The starting design was an 86-residue minibinder modelled against a DUF2283 domain-containing protein, where it lay across a site made mostly of strands and loops.

Target sequence: MVEKTLEKIYQSIPLIREFPFGHIWIDYDKGADVLYISFEKPQRATDSILTENNILIRKRDGKIIGLTIINVSKFENK

Starting design: SALERAKEELRGNPKAVVYSTAELSRASAEGKVDALPDGTVFVEVSEIHGDPLIIDAVLRENGRWRLIGIVNDPADVERVAAPYLQ

This is the structural model for those sequences.
């Protein structure tokens, strides 16, 4: 279990370092099949976009501040 | 709860749907969100751990969703939705 978890974390590190944010909060609700990713707290959105691939992009004054990915087990990156 | 209050604000309106993020995720997986007709006002009540309440109101238009308002108090839901529920 722990070794498989570390392997997933290791695979993620190169991608995480490419983010333009110094802080990332990740909250996974497995029961609801929803993934929350925040780049700042508190989440005070002024705009929101729901994409066709089930991502709710939260913005504040044009800046992306977080994502909510619904139905995340079926997420497909195009 | 904020979800129950938001549902009460729009109760009885056939063009309005109110979901929590969890309900939205399940409804989307079941195809129910894509099946909603143009003119539907969809309200999503988001309670993210460690954050204030976020309520998004979106309009079904030409097969797509257009944001019509964001509020942080369920008492304001009808105010942002009402112009689109006529």

On the binder's second helix, Thr21, Leu24, Ser25 and Ser28 met the target around Val34 and Ile70. The binder loop from Ile48 to Pro52 reached target Tyr36 and Lys41 to Gln43, while the fourth strand lay against the target between Ala45 and Leu50. All structures and outcomes here were computed predictions, untested by experiment. Each trial mutated the template, meaning the best design so far, and was compared with it.

Trial 1 applied p.Ser25Thr to a serine that hydrogen-bonded to the backbone of target Ala32, Asp33 and Asn71 and touched target Ile70. Once mutated, the binder was predicted to grip more loosely than the template. It could not be placed reliably, suggesting little room for an added methyl group.

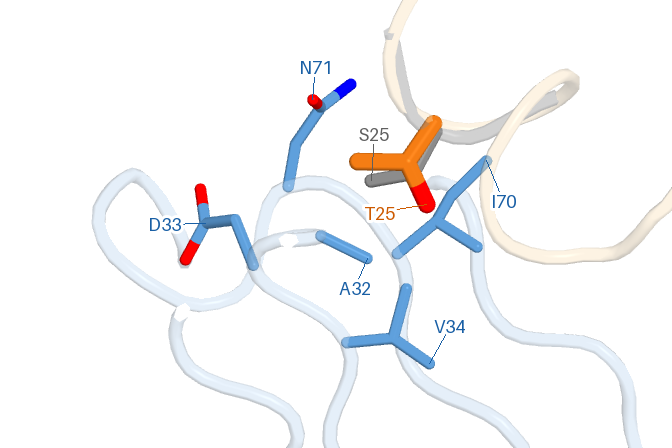
The p.Ser25Thr site, with the old side chain gray, the new one orange, and target Ala32, Asp33, Val34, Ile70 and Asn71 blue. These views use one predicted model apiece and draw its polar contacts as dashes; the text follows the consensus of the predictions, so the two can differ.

Trial 2 made p.His49Asn in the loop, where the histidine's backbone hydrogen-bonded to target Lys41. No effect on affinity was expected, and the template stayed. Asn49 kept the bond, probably because it required no particular side chain.

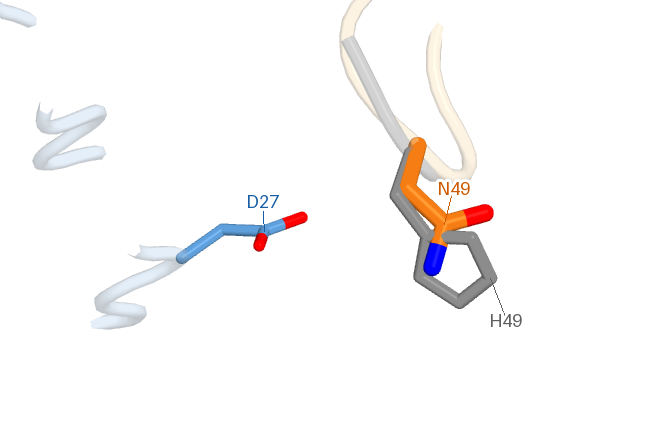
Mutation p.His49Asn beside target Asp27.

Trial 3 combined p.Ser25Asn, at the backbone-binding serine, with p.Leu67Asn, at a fourth-strand leucine resting on target Asp47. Compared with the template, this binder showed a predicted loss of affinity. No dependable pose emerged to help separate the two effects.

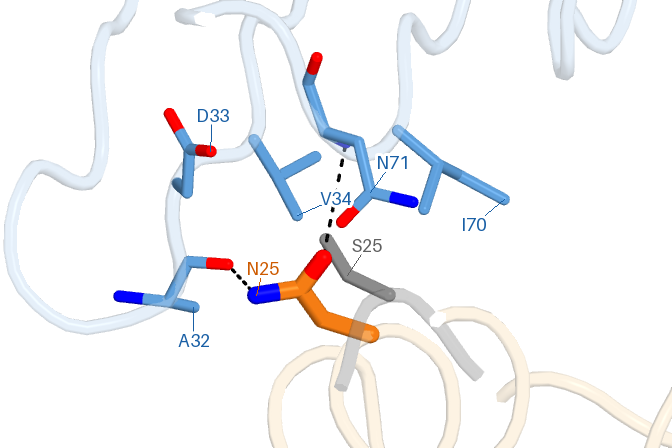
Mutation p.Ser25Asn near target Ala32, Asp33 and Asn71.

Trial 4 tested p.Ser25Asn alone. The variant's modelled binding underperformed the template's. Its placement was again uncertain, so this mutation sufficed to do harm, perhaps because the longer amide could not reproduce the hydroxyl's bonding geometry.

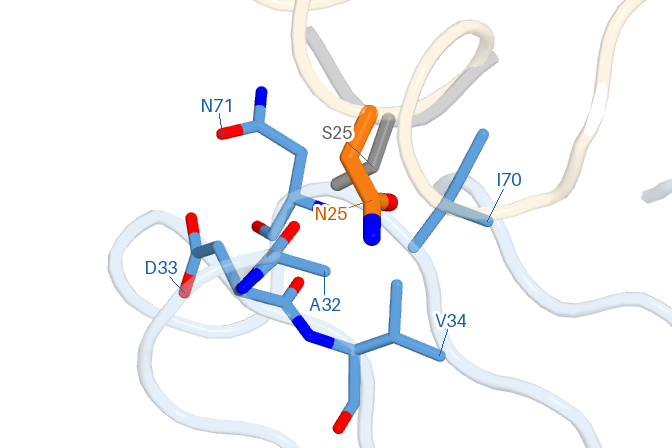
The p.Ser25Asn variant laid onto the template's pose, near target Ala32, Asp33 and Asn71.

Trial 5 introduced p.Phe42Leu at a second-strand position lacking steady target contact. The mutation favored predicted binding and entered the template. Leu42 had no steady contact either, but binder Glu44 now met target Leu56, binder Asp51 met target Pro42, and binder Asp56 hydrogen-bonded to target Ser48, while binder His49 lost its backbone bond. The benefit was presumably indirect, through repacking of the binder.

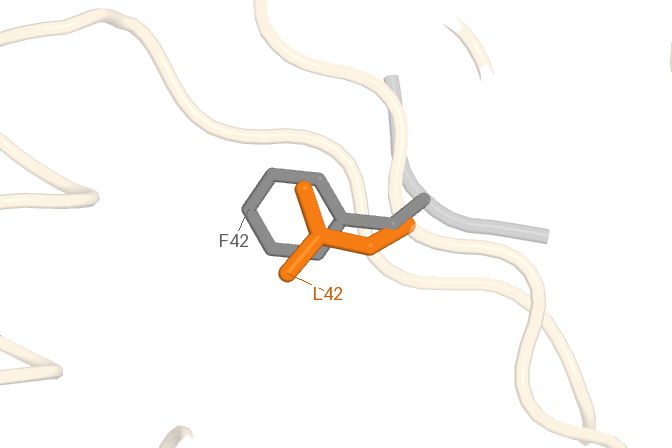
Mutation p.Phe42Leu, with no target residue close enough to draw.

Trial 6 paired p.Ile54Lys with p.Ile70Met. Binder Ile54 had touched target Gln43, and binder Ile70 had covered target Ala45, Thr46 and Asp47. With both made, the binder was expected to hold more loosely than the template. Met70 kept its predecessor's partners, whereas Lys54 only grazed target Ala45 and Arg58. Repulsion from that arginine was plausible, though neither mutation was isolated.

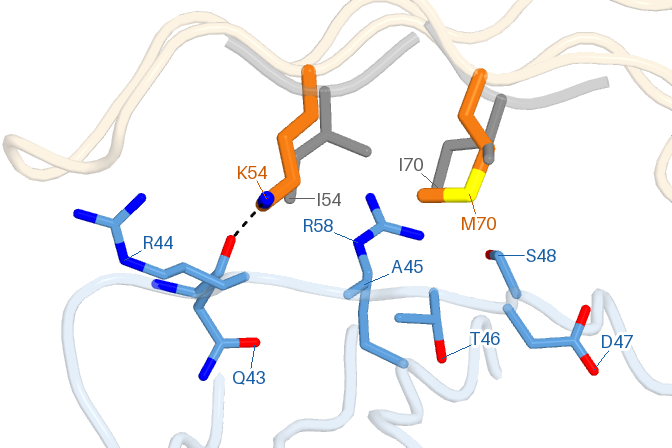
Mutations p.Ile54Lys and p.Ile70Met along target Gln43 to Ser48 and Arg58.

Trial 7 made p.Ser28Val, removing a helix hydroxyl that hydrogen-bonded to target Asn54. The predicted effect on affinity was beneficial, and the variant became the template. Val28 nestled against target Asn54, Ile70 and Asn71, suggesting that broader packing outweighed the lost bond. Elsewhere, binder Ile54 and Arg64 gained contact with target Arg58 and Glu52, respectively, while binder Ser25 and Asp51 lost some packing.

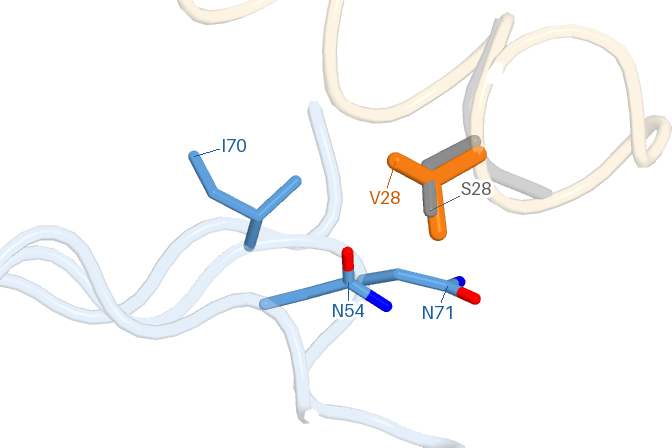
Mutation p.Ser28Val facing target Asn54, Ile70 and Asn71.

Trial 8 combined p.Ala22Val and p.Asp56Leu. The alanine had brushed target Ala32, and the aspartate had hydrogen-bonded to target Ser48 and formed a salt bridge with target Arg58. Relative to the template, the binder showed a large loss of predicted affinity. No reliable pose was found. Losing the charge pair was a likely cause, but crowding by Val22 could not be excluded.

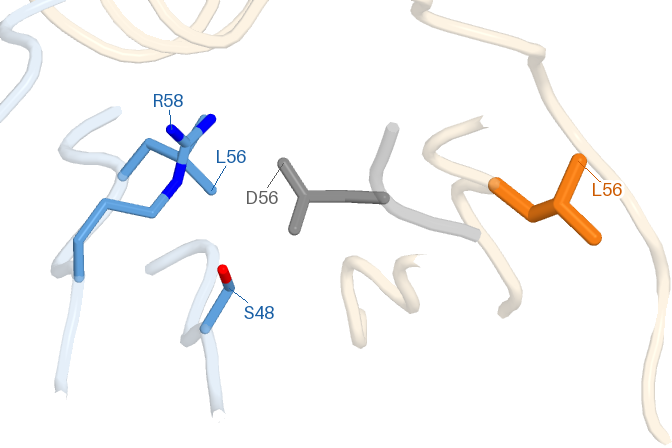
Mutation p.Asp56Leu, with the variant laid onto the template's pose, near target Ser48, Leu56 and Arg58.

Trial 9 applied p.Arg64Lys to a fourth-strand arginine salt-bridged to target Glu52. The variant's computed binding paralleled that of the template, which was retained. Lys64 preserved both packing and bridge, so either positive side chain appeared to serve.

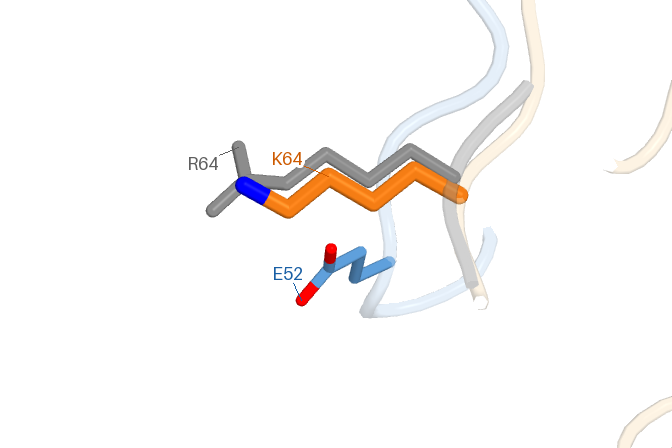
Mutation p.Arg64Lys opposite target Glu52.

Trial 10 made p.Leu67His at the leucine lying on target Asp47. This interface mutation had a neutral influence on predicted binding and was not kept. His67 touched and hydrogen-bonded to target Asp47 and Ser48, while binder Arg64 lost packing against target Glu52. The new bonds may only have repaid the cost of displacing water.

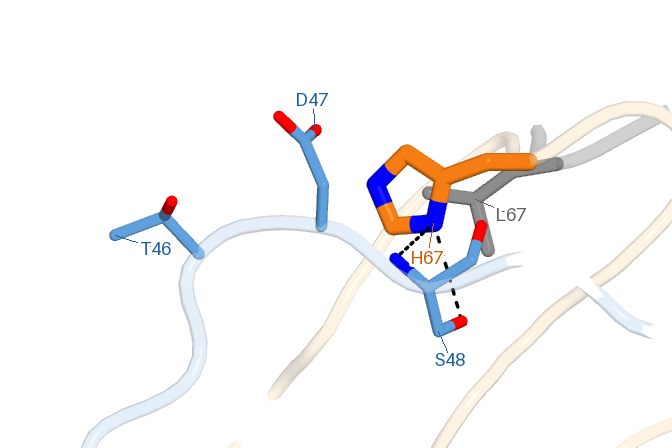
Mutation p.Leu67His beside target Thr46, Asp47 and Ser48.

Trial 11 introduced p.Ile54Arg on the third strand, where isoleucine contacted target Gln43 and Arg58. Once it was made, the modelled grip was far looser than the template's. Arg54 instead hydrogen-bonded to the backbone of target Ala45, and binder Glu44 and Ile70 lost contact with target Leu56 and Ala45, respectively. As with lysine, a positive charge near target Arg58 probably fitted poorly.

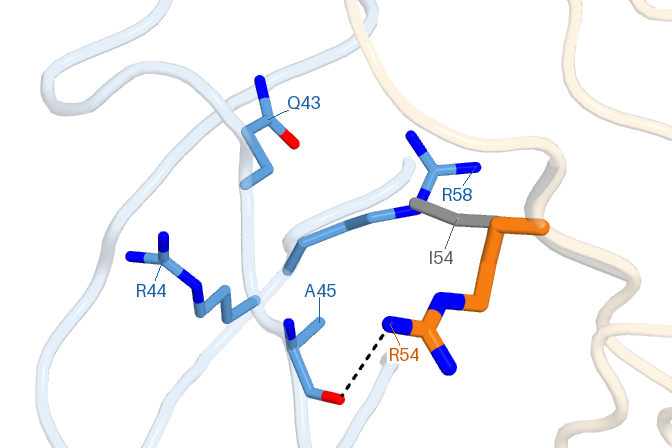
Mutation p.Ile54Arg among target Gln43, Arg44, Ala45 and Arg58.

Trial 12 made p.Gly50Trp at a loop glycine that skimmed target Pro42. The computed effect on affinity was strongly detrimental. Trp50 reached target Asp27, Ser38 and Lys41, but binder Asp51 lost its salt bridge to that lysine, suggesting that the bulky ring disrupted a more valuable interaction.

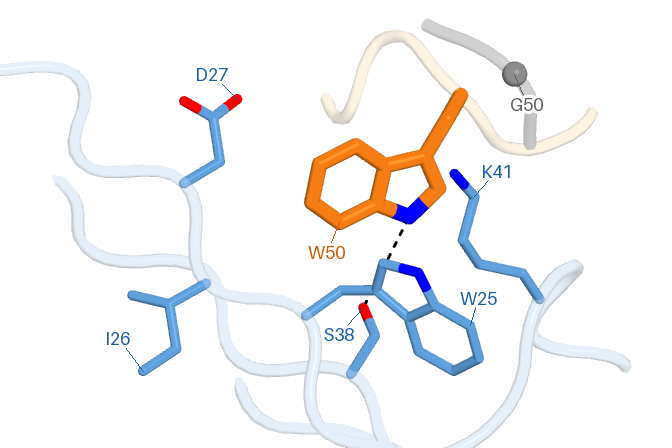
Mutation p.Gly50Trp near target Asp27, Ser38 and Lys41.

Trial 13 joined p.Glu44Ile with p.His49Pro. The glutamate had touched target Leu56 and formed a salt bridge with target Arg58, while the histidine by then scarcely met target Lys41. Compared with the template, this binder showed a predicted gain in affinity, and both mutations were carried forward. Ile44 stayed against target Leu56, and Pro49 contacted target Asp27 and restored the backbone bond to target Lys41. Binder Thr21 and Ser46 gained hydrogen bonds to target Tyr36 and Arg58, respectively. Better hydrophobic pairing, a stiffer loop or both could have been responsible.

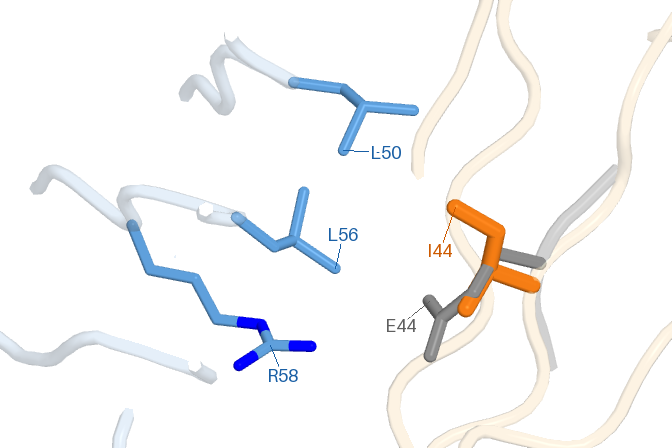
Mutation p.Glu44Ile facing target Leu50, Leu56 and Arg58.

Trial 14 combined p.Pro52Ile, at a proline against target Pro42, with p.Ile70Glu, at the isoleucine covering target Ala45 to Asp47. The variant's predicted binding fell far short of the template's. Ile52 shifted to target Lys41 and Gln43, and binder Asp51 lost its polar bonds to both. Glu70 hydrogen-bonded to target Ser48 but retained packing only with target Ala45. Loop distortion or negative charge near target Asp47 might explain the loss.

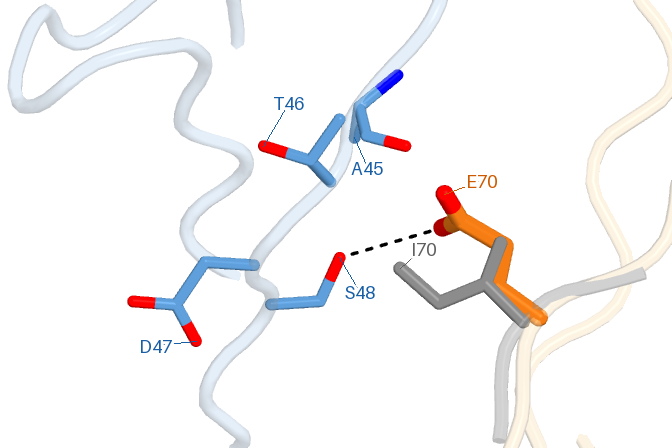
Mutation p.Ile70Glu along target Ala45 to Ser48.

Trial 15 repeated p.Ser25Asn on the current template, whose serine still bonded to the backbone of target Ala32, Asp33 and Asn71. The mutation strongly disfavored modelled binding. The pose was uncertain, suggesting that gains elsewhere had not relieved the dependence on this serine.

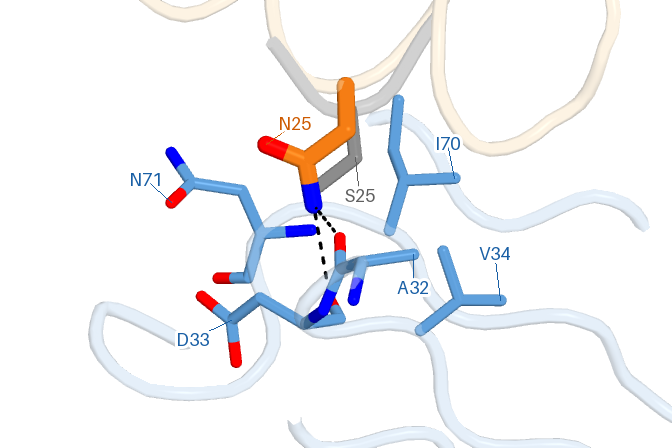
Mutation p.Ser25Asn beside target Ala32, Asp33 and Asn71.

Trial 16 paired p.Gly50Val with p.Trp65Asp. The glycine had lightly touched target Lys41 and Pro42, and the tryptophan had rested on target Leu50. With both made, the binder was predicted to grip far more loosely than the template. It had no trustworthy placement; loop crowding and lost hydrophobic cover were both possible causes.

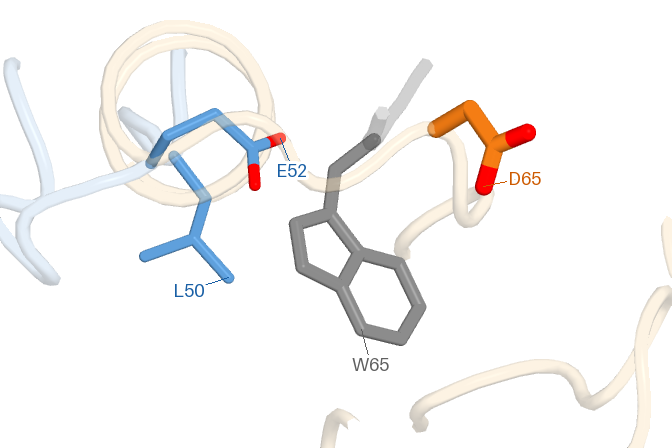
Mutation p.Trp65Asp, with the variant laid onto the template's pose, near target Leu50 and Glu52.

Trial 17 applied p.Arg64His to an arginine now in only marginal contact with target Glu52. No effect on affinity was expected, and the template stood. His64 touched and hydrogen-bonded to that glutamate, but this position seemed to contribute little.

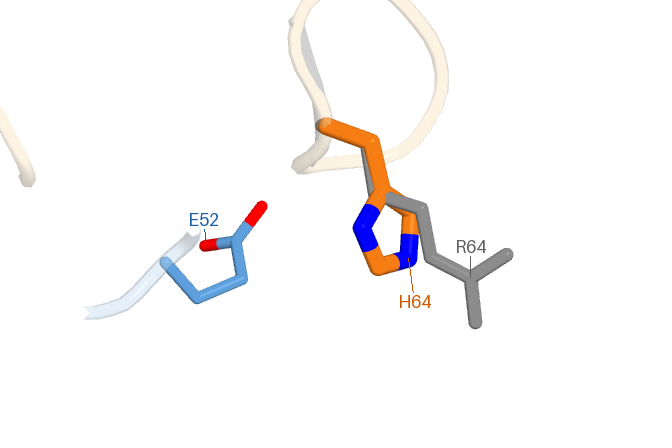
Mutation p.Arg64His opposite target Glu52.

Trial 18 combined p.Ala22Phe, at an alanine grazing target Ala32 and Val34, with p.Ser25Asn at the backbone-binding serine. Against the template, the binder showed a large predicted loss of affinity. It could not be positioned reliably. Asparagine alone had done likewise, so the phenylalanine's role remained unknown.

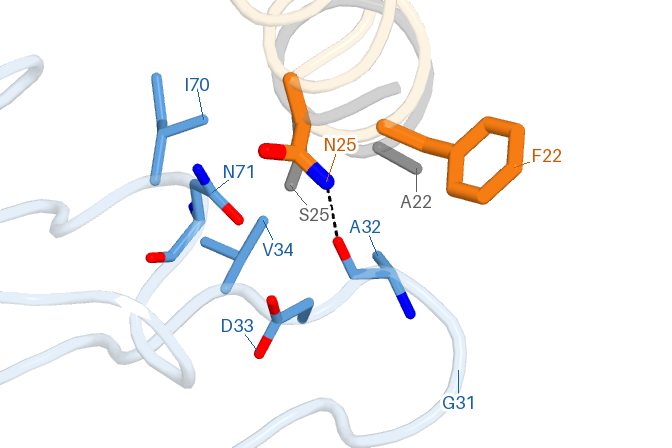
Mutations p.Ala22Phe and p.Ser25Asn near target Gly31 to Val34, Ile70 and Asn71.

The best design came from trial 13 and carried p.Ser28Val, p.Phe42Leu, p.Glu44Ile and p.His49Pro. Its predicted binding was far better than the starting design's, and its interface was confidently modelled.

Final design: SALERAKEELRGNPKAVVYSTAELSRAVAEGKVDALPDGTVLVIVSEIPGDPLIIDAVLRENGRWRLIGIVNDPADVERVAAPYLQ

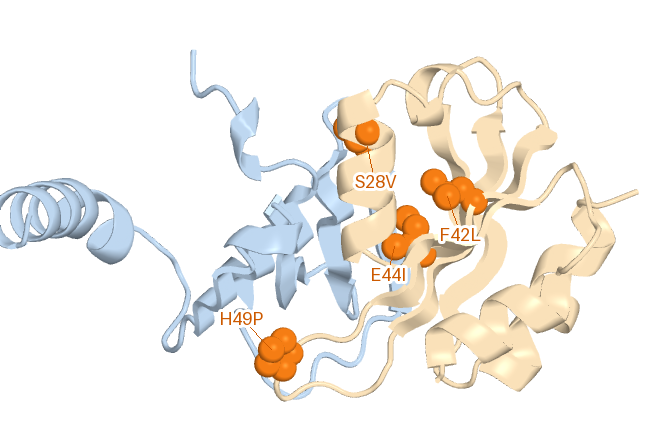
The final complex, with the target pale blue, the binder pale orange, and side chains that differ from the start as orange spheres.

Overall, the predictions favored a binder helix with small, polar Ser25 against the target backbone and compact, hydrophobic Val28 beside target Ile70. On the binder's strands they favored Leu42 in a supporting role and nonpolar Ile44, Ile54, Trp65 and Ile70 at the interface, with acidic Asp56 facing target Arg58. The preferred loop held Gly50, prolines at 49 and 52, and Asp51 paired with target Lys41. Evidence for binder positions 44, 49, 52, 56, 65 and 70 came only from paired mutations, while 64 and 67 tolerated the replacements tried singly. The predictions argued against enlarging binder Ser25 or Gly50, placing positive charge at position 54, or disturbing the salt bridges of binder Asp51 and Asp56.